How does a small helical protein grip a surface where aromatic and aliphatic side chains lie among charges of both signs? It has to cover the greasy parts while finding partners for the polar groups it takes away from water. That is the problem posed by this site on a RES domain-containing protein from Bacteroidota.

The target sequence: MLVYRIAHKKYADSLFASGLEGRWNSEGKKVLYTAESISLAYLETMNYRKGMGYNDDFRIMIIKLPQTDFSMVSSAELPSDWRDFRNYHECQKIGDRWFDDTKNLALKVPSAVVPENYNVIINTLHQDYNKVKLIEVLPFHPDERLEKIIKKYKDN

The starting minibinder, 81 residues long: DEEKELMLYELLNNFMMGQVPPSTTIKMFKKFKDLDPALMIEIAEEVLEVSKNDPDLDPSESKAFKKELQELKEEYKKKLQ

Modelled complex:
């Protein structure tokens, strides 16, 4: 299974995880955040890069996961305000349980940017983590037509 | 410290994915006040740009976060002078 991340070139050459606190993990739980598709990675990154032209500082990371079962969180299982930063603790409880359980290498969660799509969170302490491979690091060159559309809406 | 710089880029990328709460972002910037001011300004500017258009932030919380981050950025600019 392939998963994707668009990352700054200083970060893109490794699968570094510090235990930085996130929506789905408490501080100290060393996970990687990825997107299930390159389209989702683009949409999340383009939300960040609204109105900017080409930038040579970013890369597309293509990460291969081994054949594995994954845990999955449905948006129907979440409180209606789970995207609100004040309610991170409910998402973190779910993620921490998955992390501490260490049963599945990956957890699929709804994207906070595109809830109909999934982010894939990887437990770097799982026994199969050594089979997770960064297989490609490519230049990030979004289509100029897409950038123009996004920039038009941002500037208005 | 190279590891701390990697953590700042990790912060940026996870924030860009909507995965980092604003309080964690501010905490990290305050924690790494001894890093290269030019890098700190660069990361702060990118985070401000992302937060500017996030439809999921409460307007009052978004305003407070942006104000605090802008103040930190100005402190780093003074260190460059």

All structures and binding outcomes here come from prediction, and none has been measured. Each design is compared with the parent sequence, meaning the best one so far.

Should I expect N13S + V20M to boost binding?

Result: Yes, a boost is predicted, and both changes enter the parent sequence. In the binder's first helix, S13 keeps the asparagine's contact with target A7 and its hydrogen bond to the backbone of target H8, but leaves target Y11. Next door, binder N14 gains a hydrogen bond to target R5, so the smaller serine may let the helix settle differently. Binder M20, in a loop, only grazes the target, as valine does. Neither change can be credited alone.

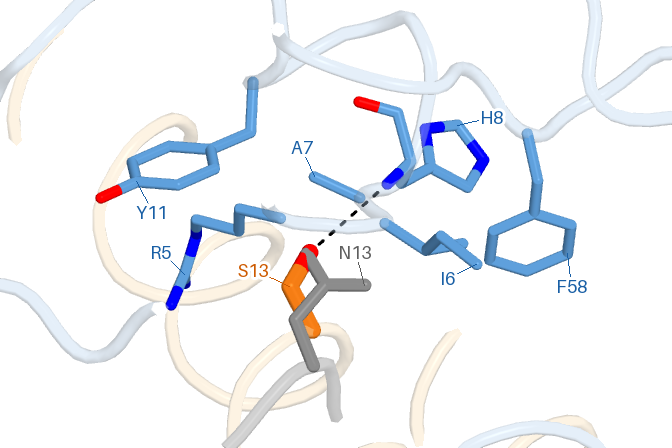
N13S near target R5, A7, H8 and Y11, with the old side chain gray, the new one orange and target residues blue. These views use one predicted model apiece and draw its polar contacts as dashes; the text counts only contacts that most of the models share.

Is M7F + Q19E + P55F good or bad news for binding?

Result: Bad news: predicted binding suffers, so the parent sequence stays. Binder loop residue E19 gains a salt bridge to target R5 but gives up glutamine's hydrogen bond to target N119, and the backbone of binder G18 loses its bond to target R23. In the first helix, F7 trades target F16 for L20, while binder F55 remains peripheral. The new charge pair may not repay the lost hydrogen bonds, though any of the changes could be responsible.

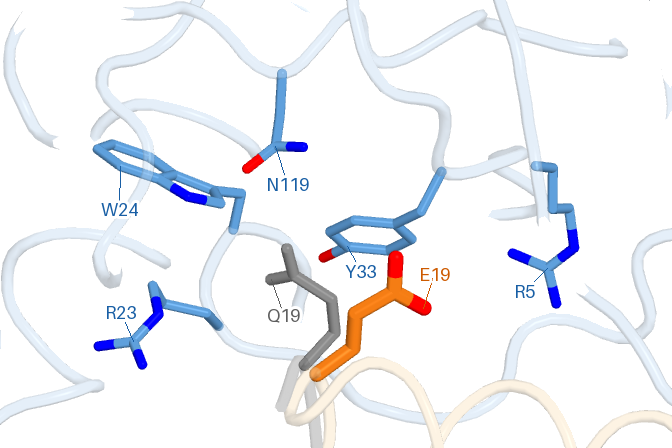
Q19E among target R5, R23, Y33 and N119.

Does M17A hurt or help binding to the target?

Result: Neither, by this prediction, and it is not kept. Binder M17, at the end of the first helix, lies against target R5, Y33 and T34. Alanine loses those contacts and only brushes target E44 and Y48. The contacts do not explain why removing so much packing costs so little.

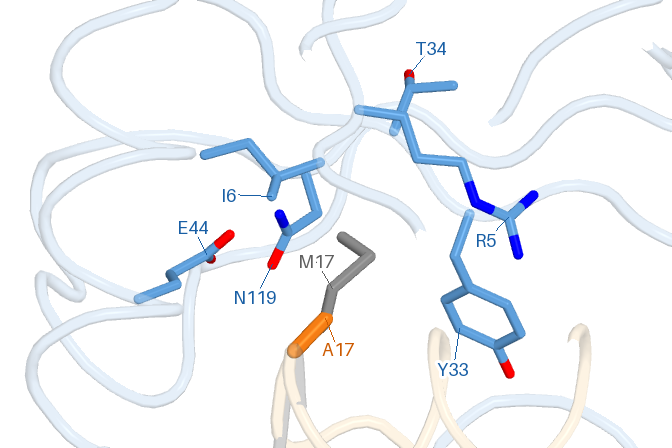
M17A with target R5, Y33, T34 and E44.

Does E10K confer improved recognition of the target?

Result: No, predicted recognition worsens sharply, and the change is dropped. Binder E10, in the first helix, hydrogen-bonds to both the side chain and backbone of target S18 while resting on Y11, A17 and L20. Lysine turns instead to target S14 and F16 and brings its positive charge near target R5. It cannot accept hydrogen bonds as a carboxylate does, so lost bonds and repulsion probably act together.

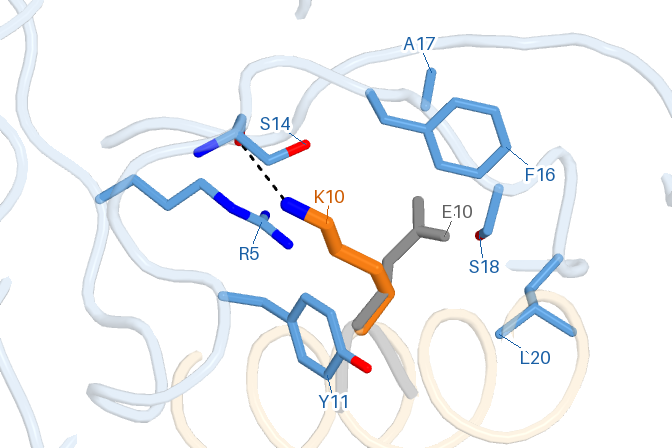
E10K beside target R5, S14, F16, S18 and L20.

Is L12K + F15I worth making in the binder?

Result: Probably not; binding is predicted to fall, and the parent sequence stands. Both first-helix positions go from glancing contact to real packing, K12 against target H8 and F58, and I15 against target Y48. Elsewhere, binder M7 leaves target F16 and binder G18 loses its hydrogen bond to target R23. Partly burying a lysine may be costly, or the pair may nudge the helix out of place.

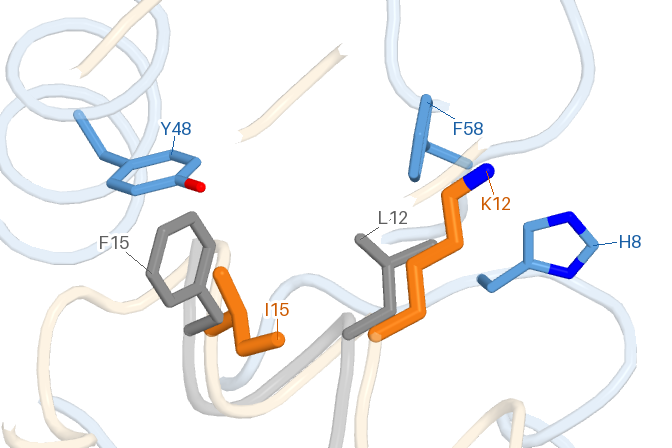
L12K + F15I facing target H8, Y48 and F58.

Should I expect S13T + P55V to boost binding?

Result: No, expect about the same binding; neither change is kept. Binder T13 retains a hydroxyl and the hydrogen bond to the backbone of target H8, and adds packing against target R5 and Y11. In the later loop, V55 loses proline's faint touch on target N47. Either small hydroxyl side chain seems acceptable at binder position 13.

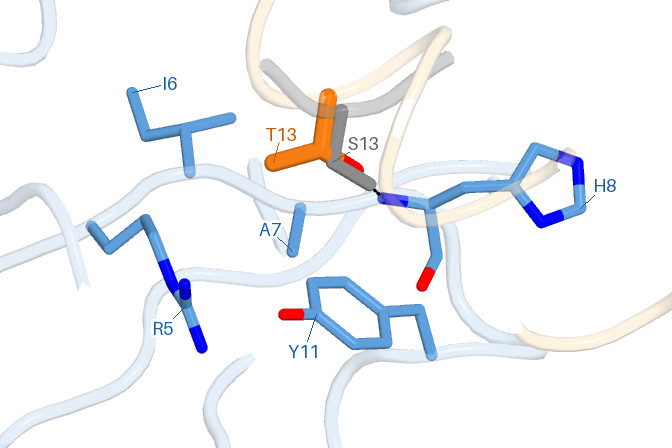
S13T alongside target R5, A7, H8 and Y11.

Is L11A good or bad news for binding?

Result: The predicted news is neutral, and leucine stays. Both side chains at this first-helix position only skim target L20. The binder shifts on the target, its E5 gaining a salt bridge to target K10 while its E10 and V50 lose packing on target L20 and Y48, respectively. These gains and losses may cancel.

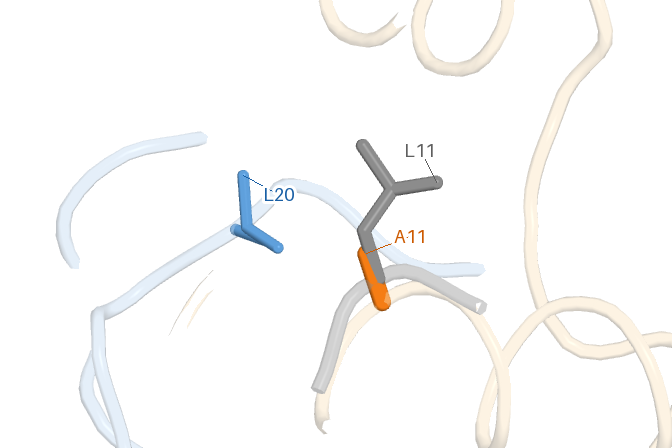
L11A next to target L20.

Does D56L hurt or help binding to the target?

Result: It helps, according to the prediction, and joins the parent sequence. In the loop between the binder's third and fourth helices, D56 makes only slight contact with target F85. Leucine settles against target R83 and A112. As the only change, it earns the credit, probably because a nonpolar side chain can cover this surface without the cost of stripping water from a carboxylate.

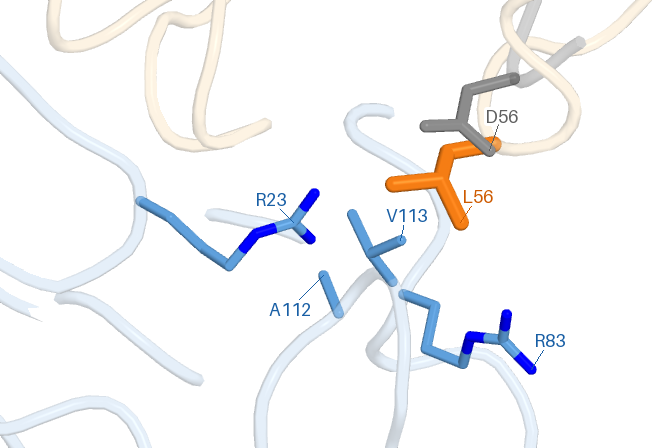
D56L near target R23, R83, A112 and V113.

Does N53Y confer improved recognition of the target?

Result: No; modelled recognition is essentially unaffected, so asparagine remains. At the end of the binder's third helix, tyrosine turns light contact with target N47 and K50 into fuller packing. Meanwhile binder Y9 loses contact with target Y11, and binder E46 comes near the like charge of target D57, which could offset any benefit.

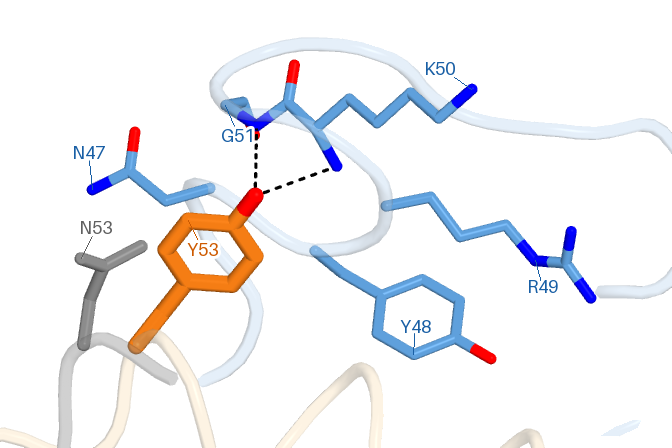
N53Y beside target N47, Y48 and K50.

Is P22D + E46H + E49F worth making in the binder?

Result: Probably not; weaker binding is predicted, and the changes are discarded. D22, opening the second helix, still meets target F85 but offers the ring a charge in place of proline's hydrocarbon. In the third helix, H46 trades target F58 for K50, and F49 finds no lasting partner. Binder V50, L56 and E61 lose their packing on target Y48, A112 and R86, respectively, suggesting that this whole flank loosens.

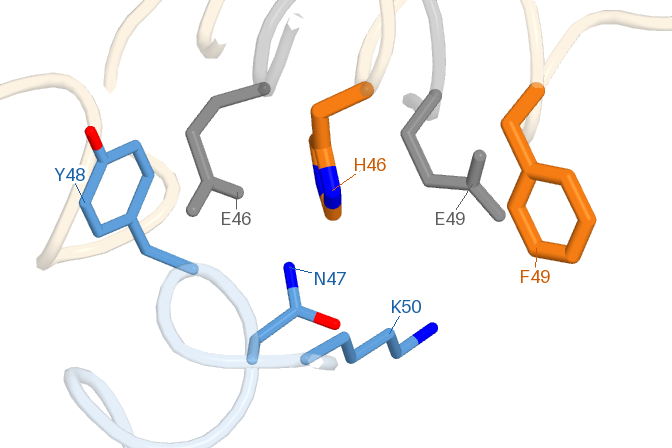
E46H + E49F near target N47, Y48 and K50, with the old binder laid onto the new pose.

Should I expect E2K + P21A + K31R to boost binding?

Result: Yes, a boost is expected, and all three pass into the parent sequence. In the second helix, R31 forms a salt bridge with target E27 where lysine has no steady partner. Loop residue A21 keeps proline's contacts with target F85 and Y88 but releases E21 and G22. Binder K27 gains a salt bridge to target E21, and binder L56 reaches target F85. Binder K2 stays off the interface. Better charge pairing is a plausible cause, but no change is isolated.

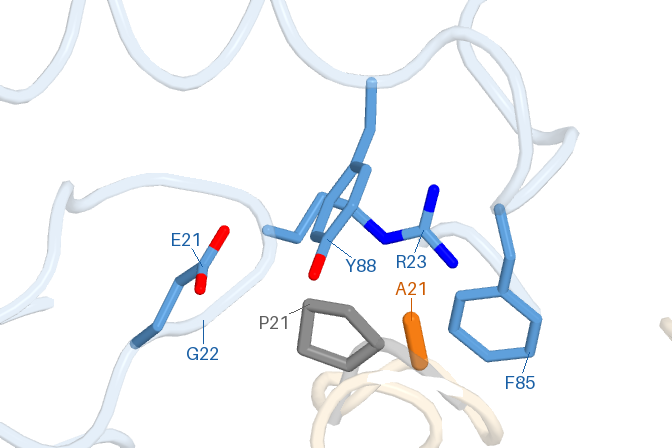
P21A among target E21, G22, F85 and Y88.

Is L56S good or bad news for binding?

Result: Bad news: binding is predicted to suffer, so leucine is retained. Binder L56 rests on target F85 and A112, whereas serine holds no steady contact. With both aspartate and serine faring worse than leucine, this loop position appears to need nonpolar bulk.

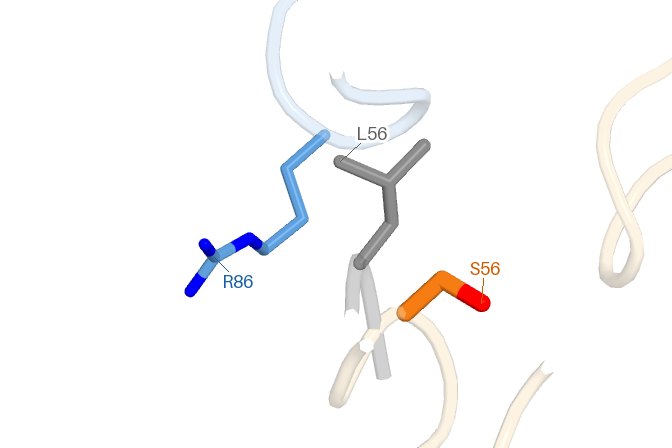
L56S with target R86, the old binder laid onto the new pose.

Does E46M hurt or help binding to the target?

Result: Neither, as computed, and the parent sequence is unchanged. Methionine in the third helix keeps glutamate's contact with target F58 and removes a negative charge near target D57. Binder S13 also loses its packing on target A7. The apparent repulsion may be weak, perhaps because water screens it.

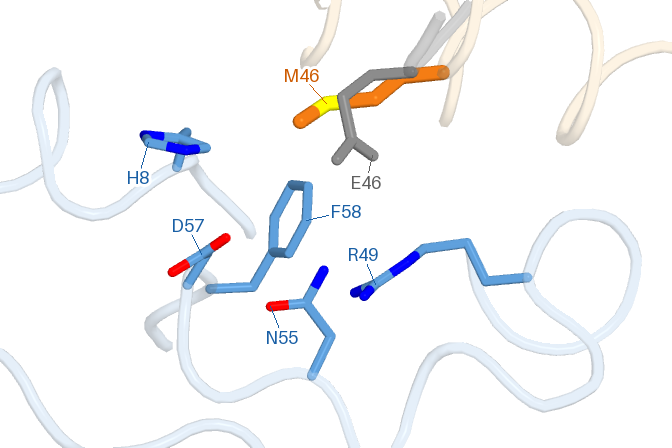
E46M near target D57 and F58.

Does K27R confer improved recognition of the target?

Result: No; predicted recognition holds level, and lysine stays. Binder K27, in the second helix, pairs with both target E21 and E27, while arginine pairs with E21 alone. Keeping a positive charge by this acidic patch may matter more than the exact bridges.

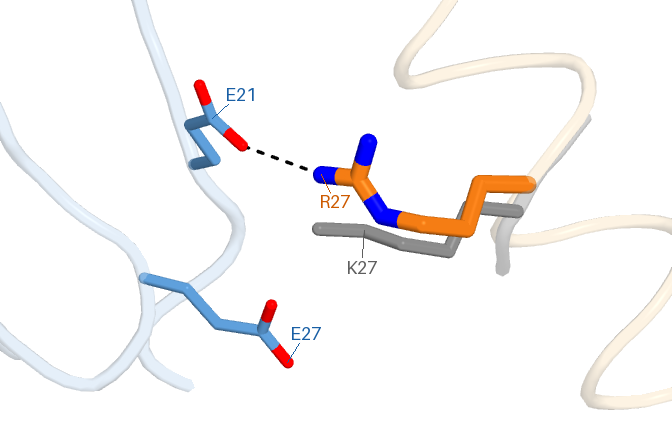
K27R facing target E21 and E27.

Is Q70E worth making in the binder?

Result: Not for binding; no change is expected, and it is left out. Neither glutamine nor glutamate at this fourth-helix position makes steady contact with the target, so the added charge presumably has little to act on.

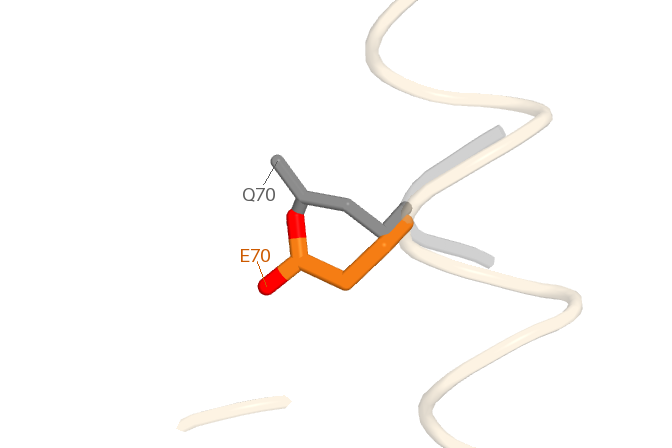
Q70E, with no target residue close enough to be drawn.

Should I expect R31K + V50D + E61W to boost binding?

Result: No, expect a steep decline; none of these is kept. Binder K31 loses arginine's salt bridge to target E27. In the third helix, D50 exchanges valine's packing on target Y48 for a salt bridge to target R49. In the fourth, W61 abandons glutamate's bridge to target R86, and binder D58 loses its bridge to R86 too. One new charge pair apparently cannot replace these separate attachments, though each change's share is unknown.

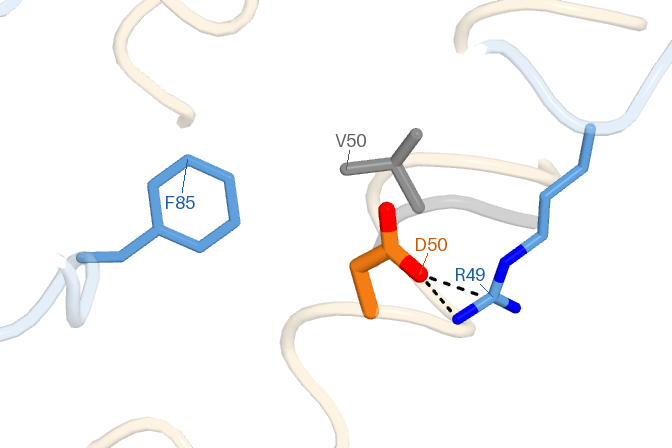
V50D with target R49 and F85, the old binder laid onto the new pose.

Is M20E + A21F + P55A good or bad news for binding?

Result: Bad news: predicted binding suffers badly, and the parent sequence stands. In the loop after the first helix, E20 presses a charge against target L20, which methionine only grazes. Binder F21 keeps target F85 and Y88 and spreads onto E21, G22 and R23, while binder A55 loses a faint contact with target N47. Contact grows overall, so the cause may be crowding by the ring or an acid poorly placed near target L20 and E21.

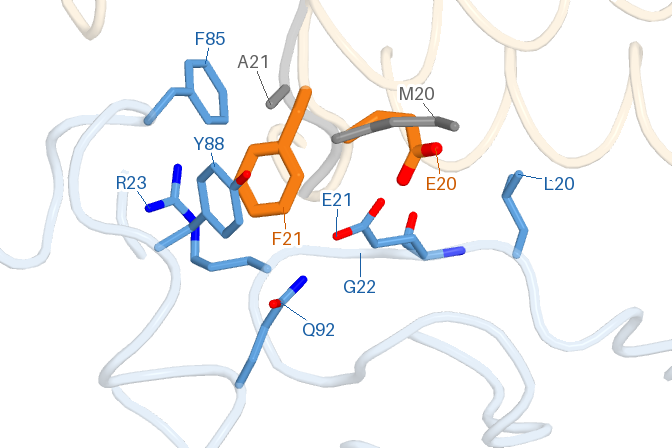
M20E + A21F among target L20, E21, R23, F85 and Y88.

Which design comes out best overall?

It carries E2K + N13S + V20M + P21A + K31R + D56L. It is predicted to bind far better than the starting sequence, and its interface is modelled with confidence.

Its sequence: DKEKELMLYELLSNFMMGQMAPSTTIKMFKRFKDLDPALMIEIAEEVLEVSKNDPLLDPSESKAFKKELQELKEEYKKKLQ

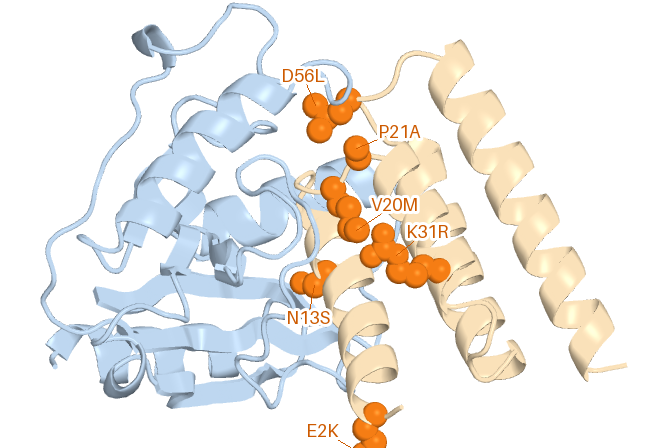
The final complex, target pale blue and binder pale orange, with side chains that differ from the start as orange spheres.

What does this target want from a binder?

The predictions most clearly favor glutamate at binder position 10, hydrogen-bonded to target S18, and a nonpolar side chain such as leucine at 56, against target F85 and A112. Single changes support both.

With less certainty, since the evidence comes from combined changes, they favor a small hydroxyl side chain at binder position 13, glutamine at 19 for target N119, and a small residue at 21 beside target F85 and Y88. They also lean toward positive charges at binder 27 and 31 for target E21 and E27, a nonpolar residue at binder 50 for target Y48, and acids at binder 58 and 61 for target R86.

The predictions argue against lysine at binder position 10 and short polar residues at 56, and more tentatively against bulk at 21 or new charges at 12, 20, 22 and 50, beside nonpolar target surface. Extra contact alone, as with tyrosine at binder position 53, brings no predicted gain.